Student: The target is a HicB family protein from Schleiferilactobacillus harbinensis: MSDKFIAYPAIFHPTHDARDLYLVKFPDLLHTFTEGYGLADAYLMASDVLAEMNYNQKDLPEPSNPKTFKLENEDFTAVVSANLSAKKRQLRRHVRKNVTIPADLATWAEDADINLSAALAEALAAKHKKMKS

The starting design is a 74-residue minibinder: SLEEEVIEAFRNFRPDREDEYEEGREEGEEWMDEVIEEAEEEGEDEETIEEAEILKRVMLFNMDRYKEYLRRNQ

Computed backbone of the complex, before any changes:
């Protein structure tokens, strides 16, 4: 079974502020918008928000022909794709927990650039598998 | 429209510095919670309340992604 991906046209609106900001909106999709800082970032953010807002939708509308969009000055369109299956895996539910760890380990982990949340999740997953078997 | 209001609010709540990000995110989340609570108290229909929930989600998504931008550029 392969991953599900989608593609929709988006409108990119350059704002000309000092950060080279683009506002990106998907006319076919409810409240699906983002900002990017530079053109390359705007394309990546567009793909990310496309997946974020739509990964759990059962029925998605048919993509529009971008020639029908009403564009303002300097706006342009581009077709953006996203992998919904990957986003769904990324967004599995997480809860916040406060924990205390030994200070020497905390210092070492910071120096080694260890992602504590990932390390804890891996450790708990391993324990869970062991106990279920 | 509420979407336009949320876009403007996101720009007002996002900070210029990463060390101010958590305060800005909390203020934005509280603002959206107040919008949703007021809609519920006024007896708005489910569709209106759902729209506000969707807009809260996209606003917080944009704030979290903006945090990554600040980290890379500070």
């Amino acid at each position: 079974m392969s991953d599900k991906f989608i593609a929709y046209p988006a409108i990119f609106h350059p704002t000309h502020d000092a950060r080279d900001l683009y506002l990106v909106k998907f006319p076919d999709l409810l409240h699906t918008f983002t900002e990017g800082y530079g053109l390359a970032d705007a394309y990546l953010m567009a793909s990310d928000v496309l997946a974020e807002m739509n990964y759990n939708q059962k029925d998605l509308p048919e993509p529009s022909n971008p020639k029908t969009f009403k564009l303002e000055n300097e706006d342009f369109t581009a077709v953006v794709s996203a992998n919904l299956s990957a986003k769904k895996r990324q967004l599995r539910r997480h809860v916040r927990k406060n924990v205390t760890i030994p200070a020497d380990l905390a210092t070492w982990a910071e120096d080694a650039d260890i992602n504590l949340s990932a390390a804890l999740a891996e450790a708990l997953a391993a324990k869970h598998k062991k106990m279920k078997s | 429209s509420l979407e336009e209001e949320v876009i403007e609010a996101f720009r007002n709540f996002r900070p210029d510095r990463e060390d101010e990000y958590e305060e800005g995110r909390e203020e934005g989340e509280e603002w959206m919670d107040e919008v949703i609570e007021e809609a519920e108290e006024e007896g708005e229909d489910e569709e209106t309340i759902e729209e506000a929930e969707i807009l809260k989600r996209v606003m917080l998504f944009n704030m979290d992604r903006y945090k990554e931008y600040l980290r890379r550029n500070q």

How does it sit?

Tutor: Binder helix 1 and the following loop meet the target strand carrying Phe33 and Glu35. Helix 3 reaches from target His31 across that strand and the helical surface from Asp41 to Met53. All structures and outcomes here are computed, with no experimental confirmation.

Student: In helix 3, Tyr66 hydrogen-bonds to target Arg19 and rests against Tyr37. Would you keep the Y66V variant or drop it?

Tutor: Keep it as the baseline; predicted binding improves. Valine only grazes target Tyr37, while binder Val6, Phe10 and Leu55 gain contact with target Phe33. The smaller residue may let the binder settle differently, despite losing salt bridges elsewhere.

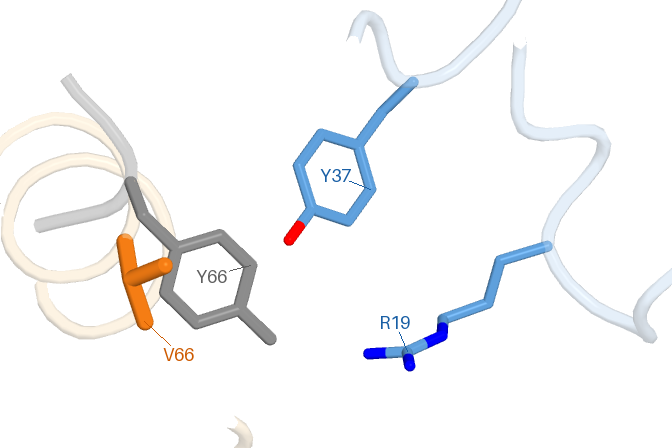
Y66V beside target Arg19 and Tyr37, with the old side chain gray, the new orange and target residues blue. The close-ups each come from a single predicted structure, whose polar contacts are dashed; the discussion ignores those that don't recur across predictions.

Student: Asn62, in helix 3, hydrogen-bonds to target Thr34 and the Phe33 backbone. Does the N62F variant hold on as well?

Tutor: No, it is predicted to hold far less well, and no reliable pose emerges. Phenylalanine's side chain cannot make those bonds, a likely cause.

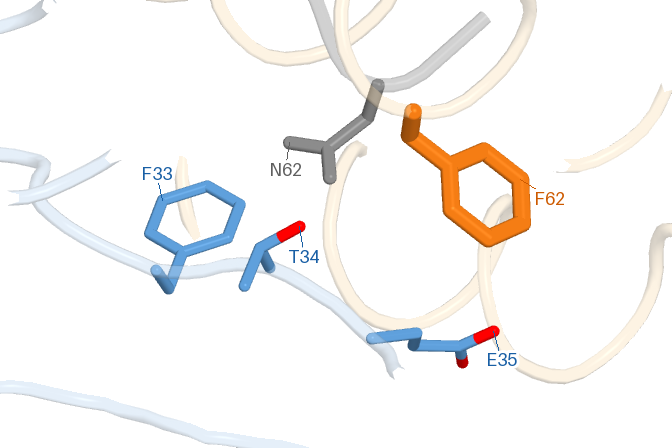
N62F near target Phe33, Thr34 and Glu35.

Student: Helix 3's Arg57 pairs with target Glu52 and touches Met53. Summarise the binding consequence of R57V.

Tutor: Reduced binding is predicted. Valine still touches Met53 but loses the salt bridge, which probably matters.

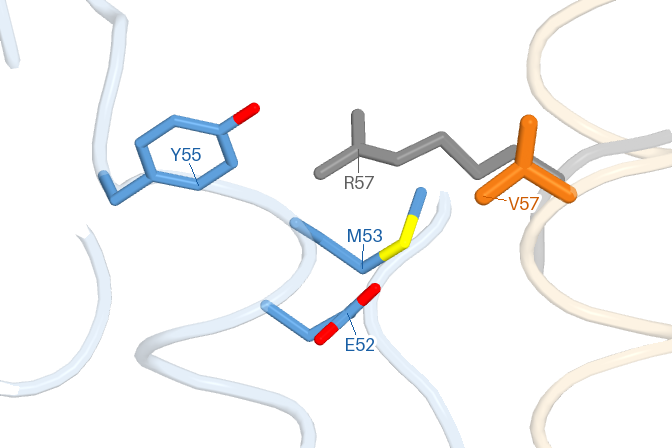
R57V near target Glu52 and Met53.

Student: Loop residue Arg14 forms a salt bridge with target Glu35 but lies near the like-charged Arg19. Would I regret ordering R14V?

Tutor: Probably; modelled binding gets much worse. Valine merely brushes target Arg19 and Tyr37, suggesting the bridge outweighs any repulsion.

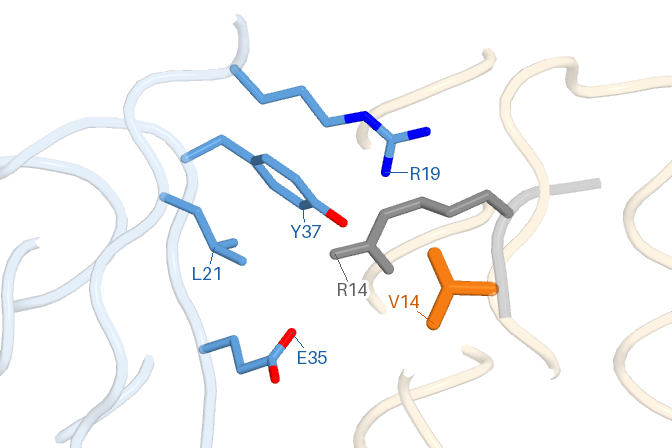
R14V near target Arg19, Glu35 and Tyr37.

Student: Ile7 in helix 1 touches target Phe33; Tyr69 in helix 3 touches target Tyr37 and hydrogen-bonds to Asp41. Does binding rise after I7F with Y69I?

Tutor: No, it is predicted to fall. Phe7 reaches target Leu23, Lys25 and Phe33, but other binder contacts with Phe33 disappear. Ile69 keeps only Tyr37. Either mutation could be responsible.

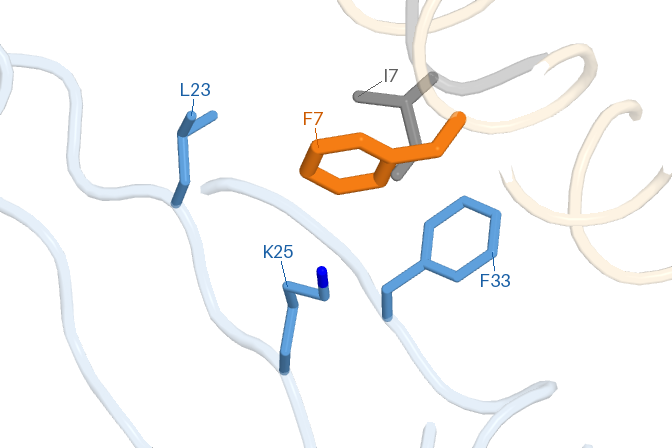
I7F near target Leu23, Lys25 and Phe33.

Student: In helix 1, Glu3 hydrogen-bonds to target His31 and touches Phe33, while Arg11 lies against target Leu23. Keep or drop E3L with R11K?

Tutor: Drop it; predicted binding suffers badly. Leu3 retains only Phe33, and Lys11 finds no lasting partner. The lost hydrogen bond may contribute, but the two effects can't be separated.

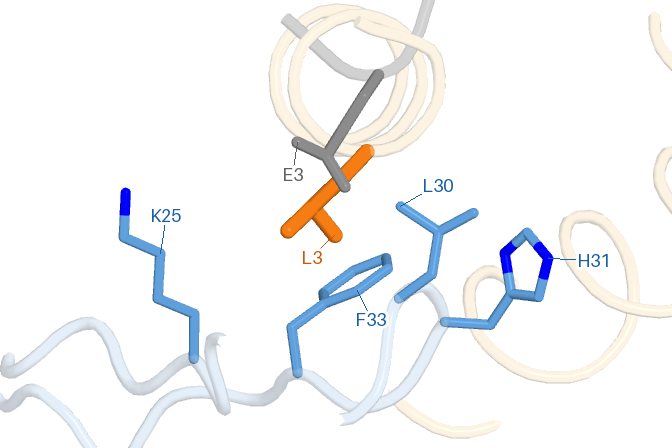
E3L near target His31 and Phe33.

Student: Helix 3's Arg65 touches target Met45, Tyr69 touches target Tyr37, and both engage target Asp41. Does R65K with Y69R hold on as well?

Tutor: Yes, even better in the prediction, so this becomes the baseline. Lys65 keeps Met45 and pairs with target Asp48; Arg69 keeps Tyr37 and bridges target Glu35 and Asp41. Together they seem to match this acidic patch better.

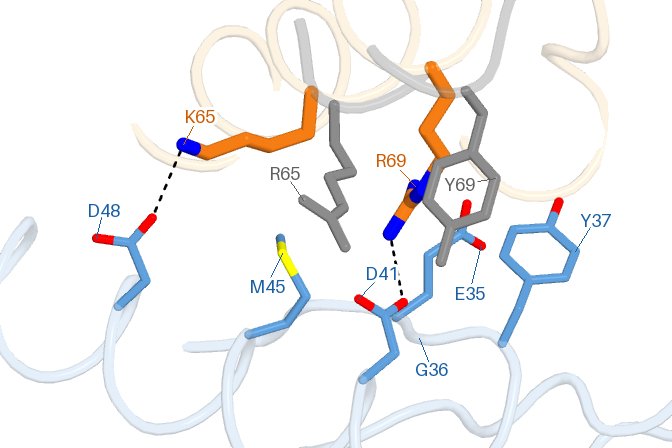
R65K and Y69R near target Glu35, Tyr37, Asp41, Met45 and Asp48.

Student: Binder Arg14 still pairs with target Glu35. What is the consequence of R14L?

Tutor: Greatly reduced binding is expected. Leucine makes no stable contact, and binder Arg69 also loses its Glu35 bridge, again suggesting that charge matters here.

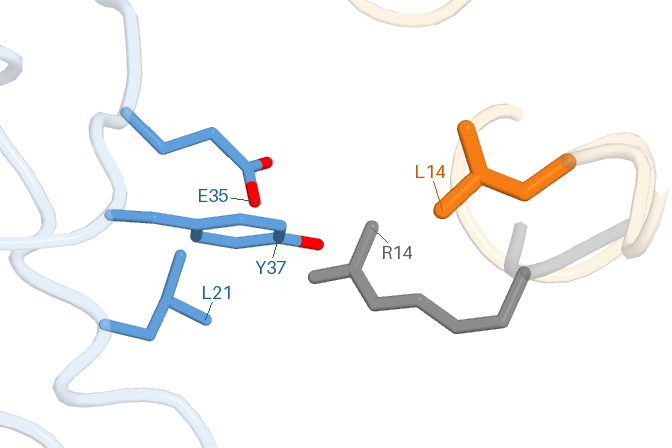
R14L near target Leu21, Glu35 and Tyr37.

Student: Leu55, in helix 3, leans on target His31. Is L55R something I'd regret ordering?

Tutor: Probably; computed binding is far worse. The pose is uncertain, so I can only suggest that a long, charged side chain fits poorly there.

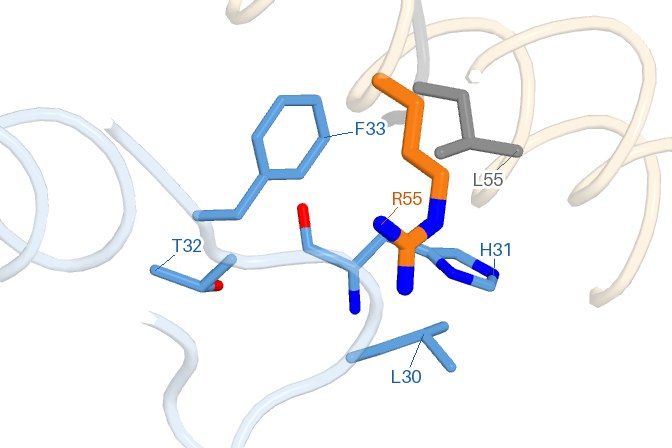
L55R overlaid on the earlier pose, near target His31 and Phe33.

Student: Binder Arg57 now hydrogen-bonds to the backbone of target Glu52 and touches Met53. Determine whether binding rises after R57W.

Tutor: No, predicted binding falls steeply, with no dependable placement. The rigid ring may be unable to mimic arginine's flexible, polar reach.

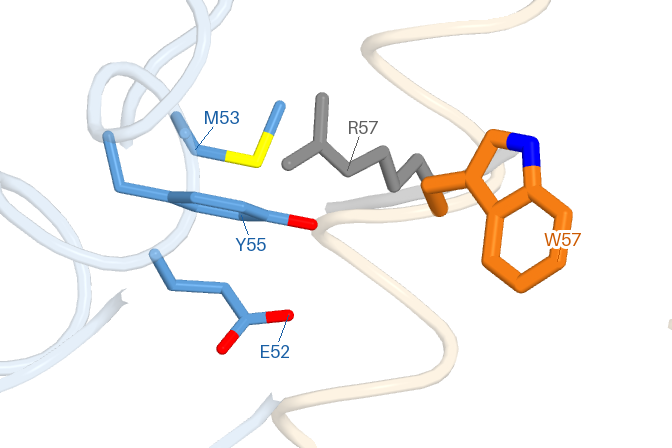
R57W overlaid on the earlier pose, near target Glu52 and Met53.

Student: R14N with L55P changes the residues meeting target Glu35 and His31, respectively. Keep or drop?

Tutor: Drop it; modelled binding suffers greatly, and the pose is unresolved. Asparagine lacks the charge and proline may disrupt helix 3; either could be to blame.

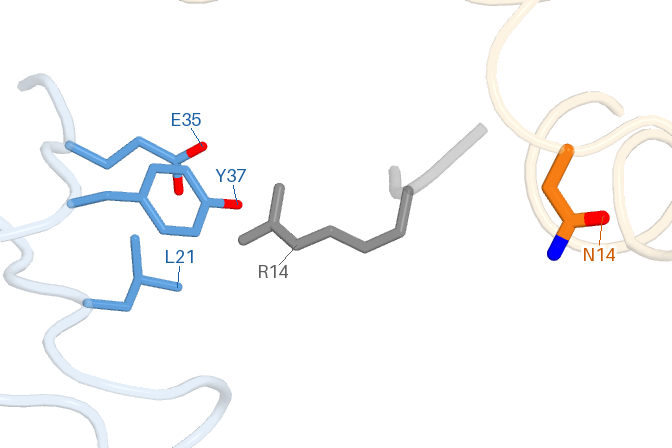
R14N overlaid on the earlier pose, near target Glu35 and Tyr37.

Student: Binder Arg69 bridges target Glu35 and Asp41 and lies against Tyr37. Does R69V hold on as well?

Tutor: No, it is predicted to hold less well. Valine preserves only the Tyr37 contact, and new salt bridges elsewhere apparently don't compensate.

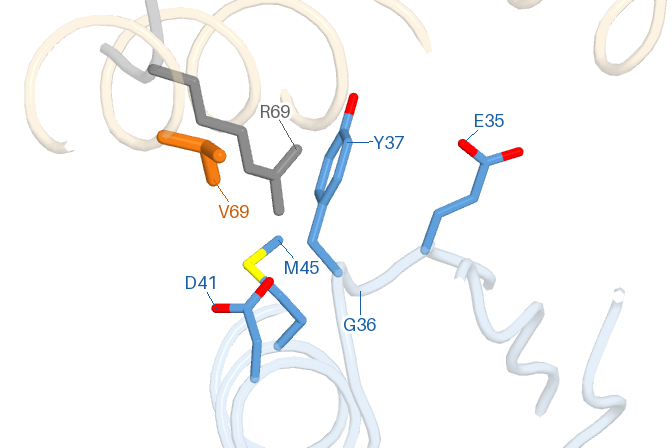
R69V near target Glu35, Tyr37 and Asp41.

Student: Glu51, in helix 3, sits against target Leu30 and His31. Summarise the consequence of E51S.

Tutor: Enhanced binding is predicted, making this the baseline. Serine hydrogen-bonds to His31, and binder Ile7 gains contact with target Leu23. A short polar group may suit this target loop better.

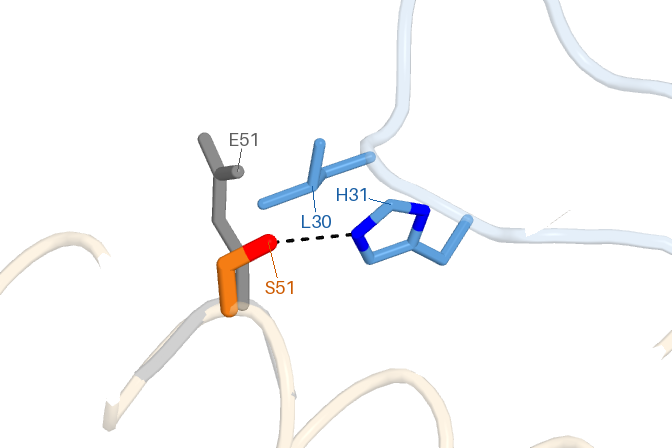
E51S near target Leu30 and His31.

Student: Binder Asn62 retains its bonds to target Phe33 and Thr34. Would I regret ordering N62H?

Tutor: Probably; predicted binding gets much worse. Histidine keeps those bonds, so they don't explain it. Its bulk may shift the interface: binder Phe10 and Arg14 lose target Glu35, though binder Arg11 gains it.

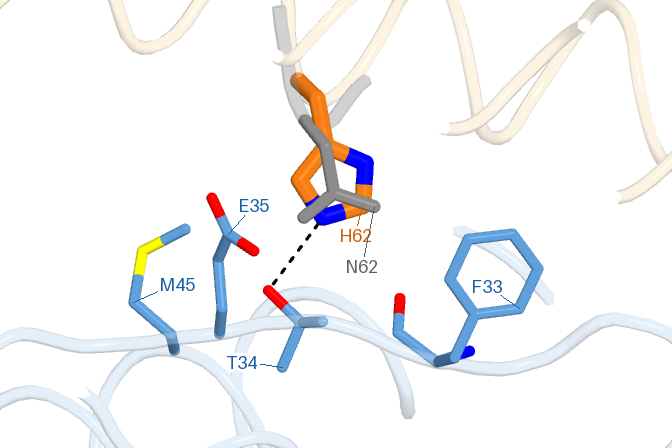
N62H near target Phe33, Thr34 and Glu35.

Student: Binder Leu55 touches target His31, and helix 3's Phe61 lies across target Met45, Asp48, Val49 and Glu52. Does binding rise after L55Y with F61N?

Tutor: No, computed binding falls sharply, leaving no trustworthy pose. Crowding at 55 and lost hydrophobic surface at 61 are both plausible causes.

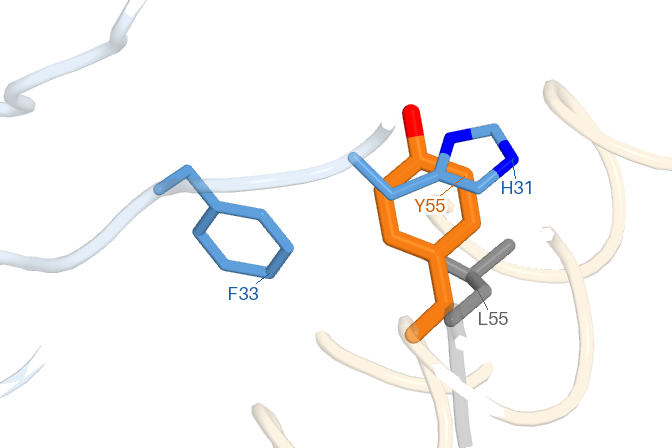
L55Y overlaid on the earlier pose, near target His31 and Phe33.

Student: Binder Glu3 hydrogen-bonds to target His31. Would you keep E3R or drop it?

Tutor: Drop it; predicted binding suffers heavily. Arginine touches target Leu30 instead. As in the variant containing E3L, losing His31 may be costly.

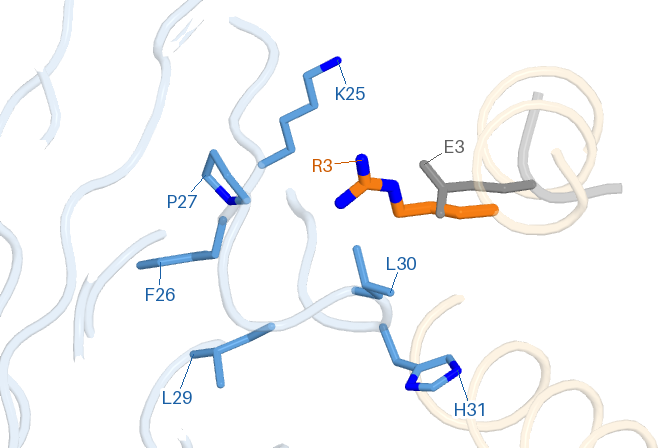
E3R near target Lys25, Leu30 and His31.

Student: On this baseline, with Asn62 bonded to target Phe33 and Thr34, does N62F hold on as well?

Tutor: No, far less well in the prediction. The ring contacts target Glu35, the hydrogen bonds vanish, and binder Phe61 loses target Met45. Taken with N62H, this suggests both size and polarity matter.

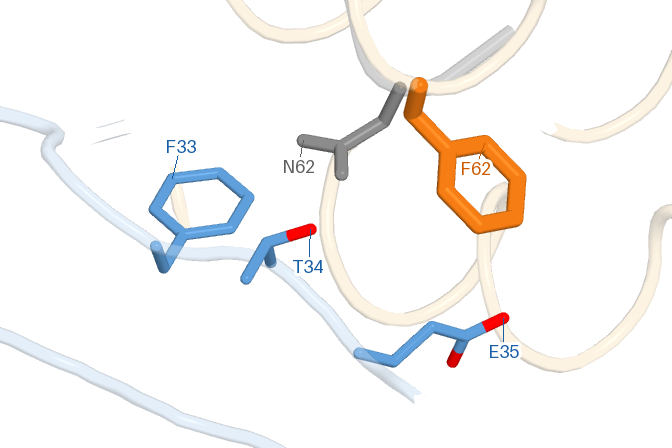
N62F beside target Phe33, Thr34 and Glu35.

Student: Which design comes out best, and what does this target want?

Tutor: The one carrying E51S, R65K, Y66V and Y69R, predicted to bind far better than the start: SLEEEVIEAFRNFRPDREDEYEEGREEGEEWMDEVIEEAEEEGEDEETIESAEILKRVMLFNMDKVKERLRRNQ

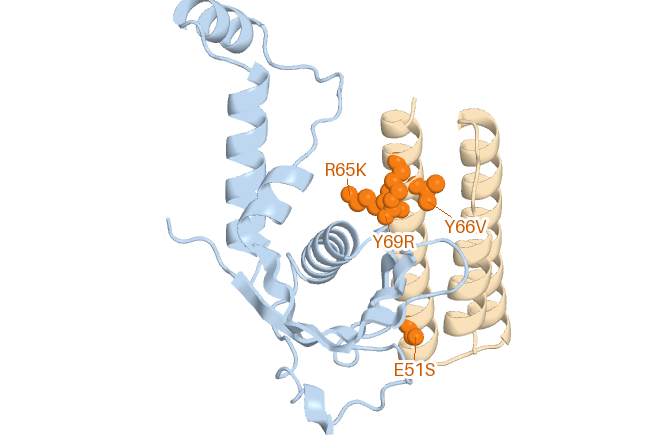
The final complex, with the target pale blue, the binder pale orange and the mutated side chains as orange spheres.

Tutor: The predictions favor a compact hydrogen-bonding Asn62 against target Thr34 and the Phe33 backbone. Hydrophobic contacts surround it, though their individual worth is less certain: binder Val6, Ile7 and Val58 on target Phe33, Leu55 on target His31, and Phe61 on target Met45 and Val49.

They also favor positive side chains facing the target's acids: Arg14 at Glu35, Arg57 at Glu52, Lys65 at Asp48, and Arg69 at Glu35 and Asp41. Binder Glu3 and Ser51 supply hydrogen bonds to target His31, and valine is preferred to tyrosine at 66.

They argue against rings at binder position 62, arginine at 3 or 55, and trading the arginines at 14, 57 or 69 for hydrophobic residues.